# Designing a minibinder against a HicA family toxin

How does a small helical protein grip a surface that is both positively charged and partly greasy? The site on this bacterial HicA family toxin, from a type II toxin-antitoxin system, mixes lysines, arginines and histidines with hydrophobic strand residues and exposed loop backbone. Any polar group that a binder covers loses its water and needs a new partner.

The target: MMRSKHPNKELEAAIRYAELHGWTVHMRPRGKTWGILVCPIKEHGNHLKSIHATPGRPENRAREIRRLVDRCKTETP

The starting 92-residue binder: SAMDSASAIFVNLIKAYAAGRDDRDDIERYIRREAGDNPEVLSILLRMIETNYPRVMADVAAETGGEKEGERELANFLKFLMRVPRALLAEN

All structures here are computed, and so is every verdict on whether binding rises, falls or holds. Each design edits the binder and is compared with the incumbent, the best design so far.

## 1. K15N+L78D

K15N+L78D gives a large predicted loss. In the incumbent, K15 in helix 1 rests against the target's H26, and L78 in helix 4 against the target's L48. The variant has no reliable pose. Burying a carboxylate beside leucine would be costly, but this pair alone cannot show which edit is responsible.

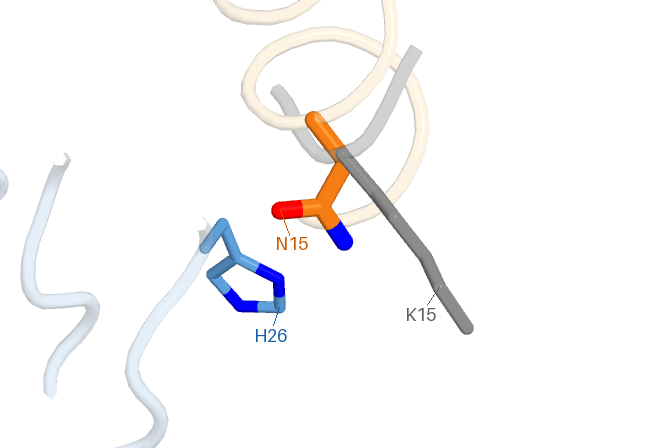
K15N beside the target's H26, with the variant laid onto the earlier pose; in close-ups the old side chain is gray, the new one orange and target residues blue. Dashes in these pictures mark polar contacts in a single prediction; the discussion ignores those that don't recur across predictions.

## 2. T64G

With T64G, predicted binding is essentially unchanged. Neither threonine nor glycine at this loop position holds a steady contact with the target. Elsewhere, the binder's E67 reaches the target's R61 while the binder's L74 leaves the target's I36. The incumbent stays.

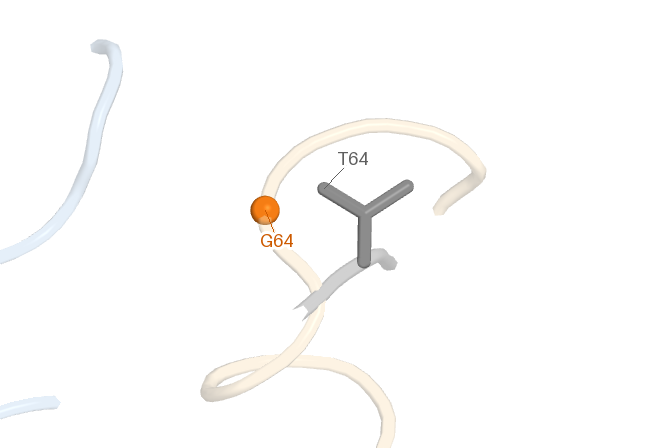
T64G, with no target residue near enough to draw.

## 3. S7R

S7R brings a large predicted loss. The serine, in helix 1, lies against the target's K42 and hydrogen-bonds to its N46. Arginine touches both but lacks that bond, and the binder's D4 no longer packs against K42. A long cation probably fits poorly in a small space beside a lysine.

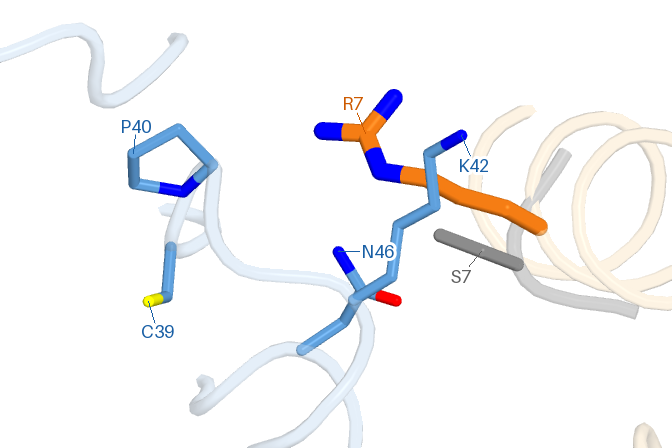
S7R among the target's C39, P40, K42 and N46.

## 4. S7W+N52Q

The outcome of S7W+N52Q is a large predicted loss, with no dependable pose. Besides removing the serine hydroxyl, it alters N52 in helix 3, which hydrogen-bonds to the backbone of the target's G45, N46 and L48. Tryptophan may crowd the site and glutamine may overshoot those partners; their effects cannot be separated.

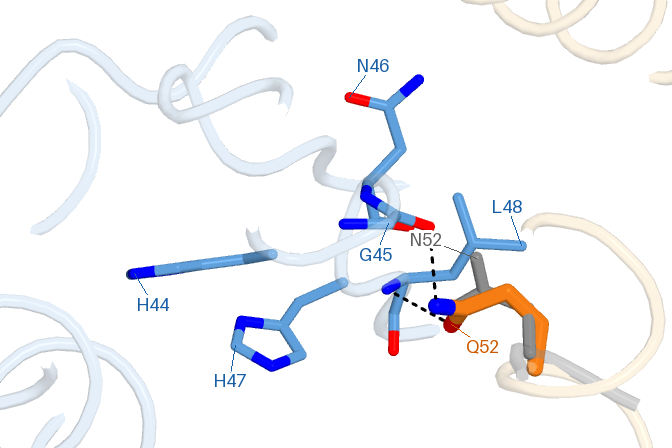
N52Q beside the target's H44, G45, N46, H47 and L48.

## 5. K15N

Alone, K15N is predicted to be neutral, and it is not kept. Asparagine still lies against the target's H26 and adds a hydrogen bond to it, while the binder's E69 loses a salt bridge to the target's K32. This tolerance points to L78D as the likely cause of the loss in design 1.

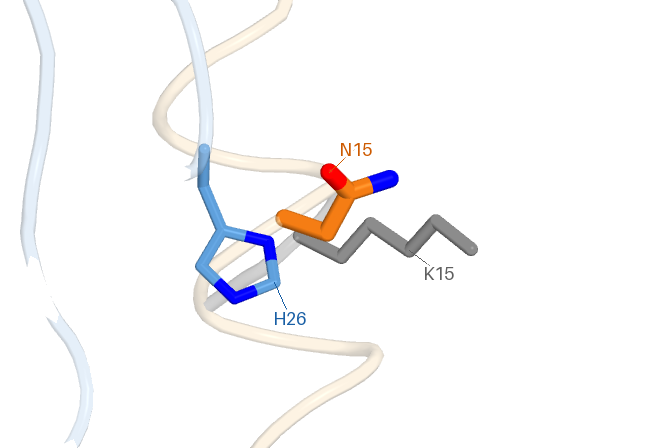
K15N next to the target's H26.

## 6. E73D

E73D leaves predicted binding about where it was. The glutamate in helix 4 forms a salt bridge with the target's R28, which the shorter aspartate only grazes. That ion pair seems to add little, perhaps because water competes well for both charges. The incumbent is unchanged.

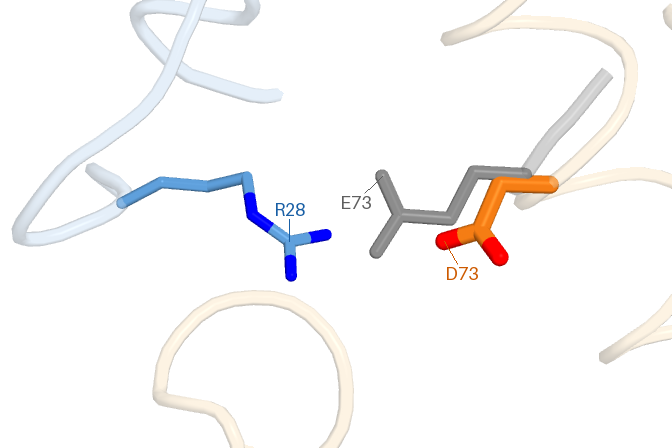
E73D and the target's R28.

## 7. E63M

No real predicted change follows from E63M. This loop glutamate only brushes the target's R61, and methionine only brushes the target's H52. Neither a charge nor a hydrophobic chain appears to find much to hold here, and E63 remains.

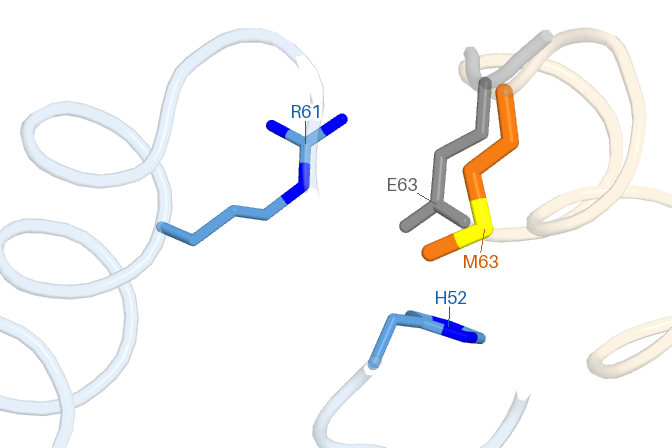
E63M with the target's H52 and R61.

## 8. D59E+L78F

D59E+L78F produces a large predicted loss. In helix 3, glutamate preserves the salt bridge from D59 to the target's K49 but comes close to the target's E64, a like charge. Phenylalanine still meets the target's L48, yet the binder's R55, E69 and L74 each lose a contact. Repulsion, added bulk or both could be disturbing the fit.

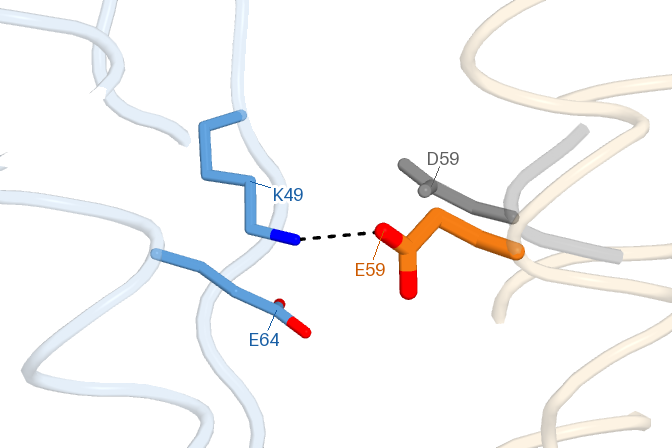
D59E with the target's K49 and E64.

## 9. F77Y

F77Y gives a predicted gain and becomes part of the incumbent. Neither aromatic ring at this helix 4 position makes steady contact with the target, so the contacts do not explain the result. An effect of the added hydroxyl on the binder's own structure is possible, but speculative.

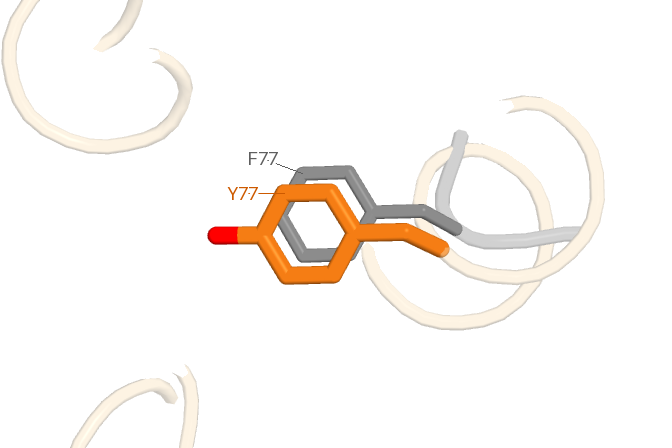
F77Y, with no target residue within drawing range.

## 10. D59N

For D59N, the result is a predicted loss. In the current incumbent, D59 forms a salt bridge with the target's K49 and hydrogen-bonds to the backbone of its S50. Asparagine, nearly the same size but uncharged, keeps no steady contact. The negative charge is therefore probably what holds this residue to the target.

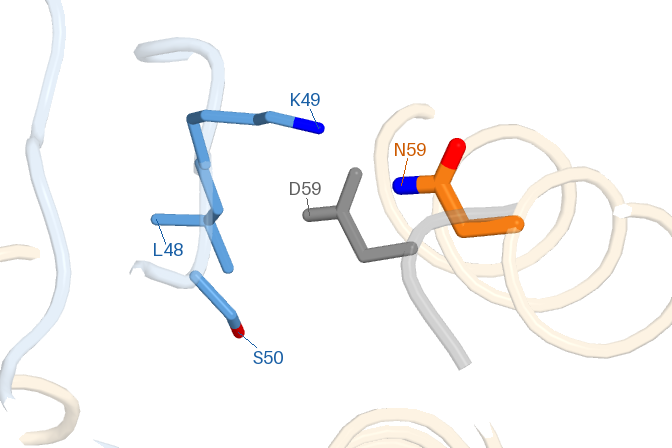
D59N near the target's L48, K49 and S50.

## 11. N52A

A large predicted loss accompanies N52A. Alanine still touches the target's L48 but cannot hydrogen-bond to the backbone of G45, N46 and L48. The binder's R55 also loses its bond to the target's H44 backbone and approaches the target's like-charged R71. This single edit suggests that the asparagine amide anchors the loop and helps position its neighbour.

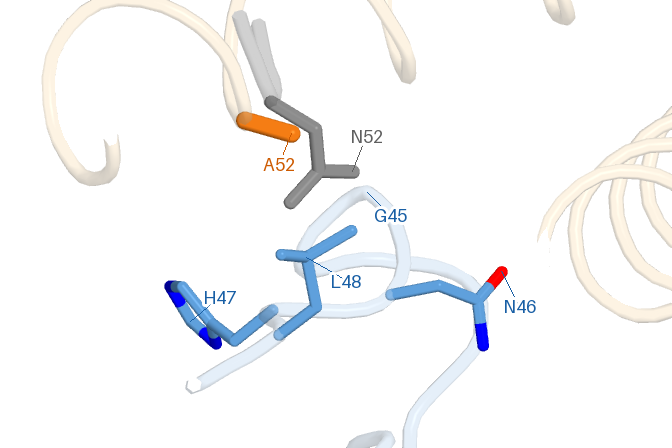
N52A facing the target's G45, N46, H47 and L48.

## 12. G20I+E71T

G20I+E71T yields a predicted gain, and both edits are carried forward. The loop glycine had no steady contact, whereas isoleucine lies against the target's R28, P29 and R30, where a proline ring and arginine stems offer nonpolar surface. In helix 4, E71 had only skimmed the target's K32 and T33; threonine hydrogen-bonds to its H52. The binder's E67 also gains a salt bridge to the target's R61. Either edit could be contributing.

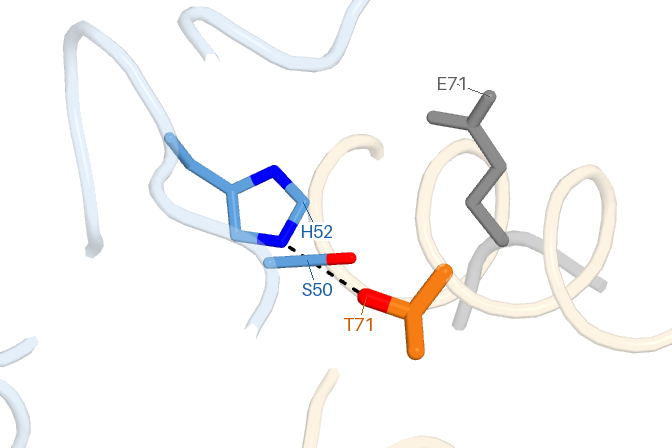
E71T with the target's S50 and H52, the old binder laid onto the new pose.

## 13. I20G+P85T

With I20G+P85T comes a predicted loss. Glycine gives up the packing against the target's R28, P29 and R30, while position 85 in helix 4 has no steady target contact as proline or threonine. The lost packing is the more visible explanation, although replacing a proline could also change the helix.

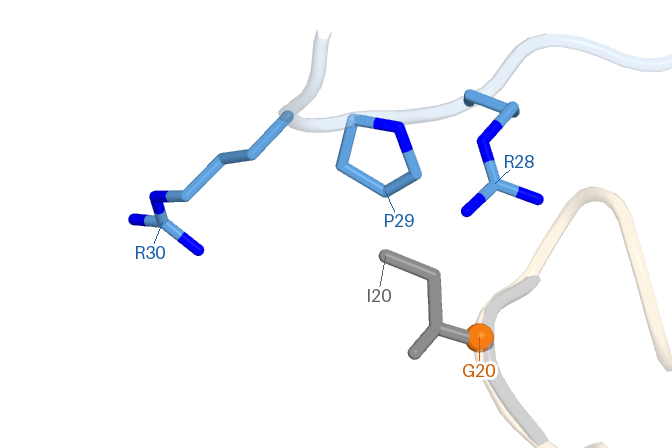
I20G beside the target's R28, P29 and R30.

## 14. S7L

S7L results in a large predicted loss. Leucine touches the target's N46 but cannot hydrogen-bond to it, and both position 7 and the binder's M48 lose contact with the target's K42. Since an uncharged replacement also fares badly, repulsion alone cannot account for this position. Serine's small size and hydroxyl are the likelier requirements.

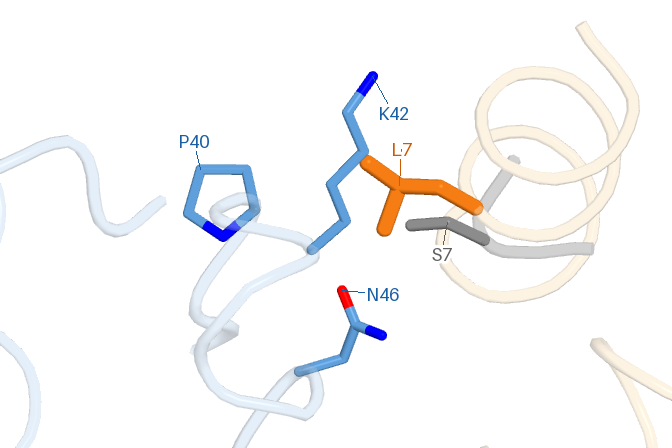
S7L among the target's P40, K42 and N46.

## 15. F10L+N52L

F10L+N52L leads to a large predicted loss. F10 in helix 1 covers the target's N46 and L48, while the smaller leucine just grazes G45 and N46. Leucine at 52 meets the target's H47 and L48 but forms none of the backbone hydrogen bonds. That echoes N52A, so the separate cost of F10L is unknown.

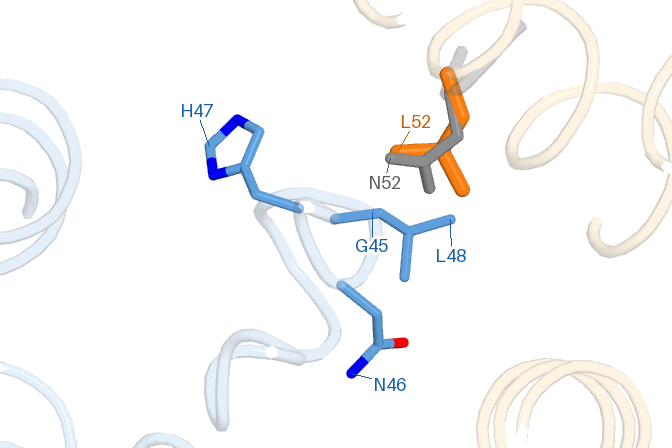
N52L facing the target's G45, N46, H47 and L48.

## 16. I20G

On its own, I20G gives a predicted loss. Contact with the target's R28, P29 and R30 disappears, and a regained salt bridge from the binder's E73 to R28 does not compensate. This isolates a contribution from I20 and shows that design 13 can be explained without P85T. Whether T71 also helps remains open.

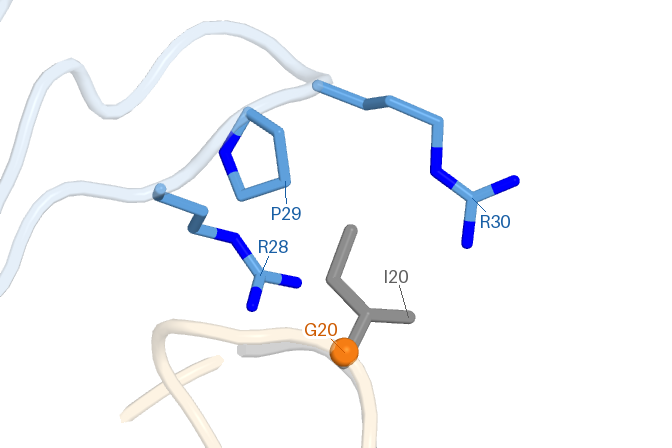
I20G with the target's R28, P29 and R30.

## 17. N52H+D59E

The pair N52H+D59E registers a predicted loss. Histidine keeps hydrogen bonds to the backbone of the target's G45 and N46, but not L48, and the binder's R55 loses its H44 backbone bond. Glutamate retains the salt bridge to the target's K49. Partial mimicry of asparagine may explain why the loss is smaller than with N52A, though the second edit clouds the comparison.

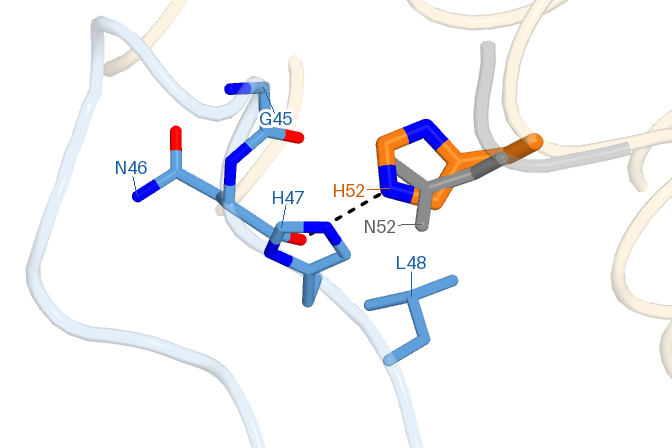
N52H facing the target's G45, N46, H47 and L48.

## 18. S7A+A18N

S7A+A18N incurs a large predicted loss, and no pose can be trusted. Alanine at 7 removes the hydroxyl that bonds to the target's N46. Asparagine at 18, in helix 1, puts a larger polar group where a methyl sat against the target's H26. Either could be responsible.

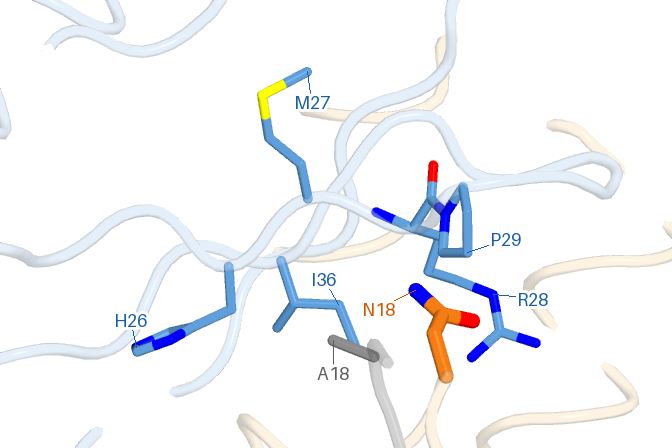
A18N among the target's H26, M27, R28, P29 and I36, with the variant laid onto the earlier pose.

## What this target wants from a binder

The best design overall is design 12, which carries G20I+E71T+F77Y. It shows a large predicted gain over the start, and its interface is modelled with confidence.

Its sequence: SAMDSASAIFVNLIKAYAAIRDDRDDIERYIRREAGDNPEVLSILLRMIETNYPRVMADVAAETGGEKEGTRELANYLKFLMRVPRALLAEN

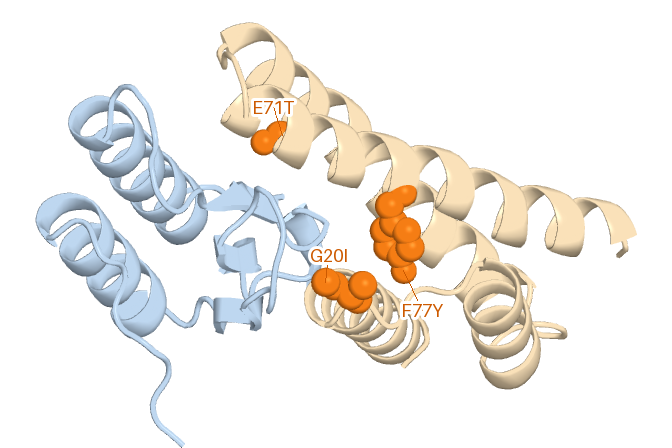
The final complex, with the target pale blue, the binder pale orange and the side chains changed from the start as orange spheres.

The predictions favor precisely sized polar side chains around the target's K42 to L48 stretch: serine at binder position 7 for N46, and asparagine at 52 for the exposed backbone. They also favor aspartate at 59, opposite the target's K49, and a hydrophobic side chain such as isoleucine at 20, against the target's R28 to R30 loop. Tyrosine is preferred to phenylalanine at 77 for reasons the contacts leave unclear, and T71 is retained without a separate test.

In the model, the binder's F10, I14, L74 and L78 cover the target's hydrophobic patch of I36, V38 and L48, although none was edited alone. Binder positions 15, 63, 64 and 73 each tolerate the substitution tried.

The predictions argue against bulk at 7, replacing the amide at 52, neutralizing 59, stripping the side chain from 20 and, by inference, placing a negative charge at 78.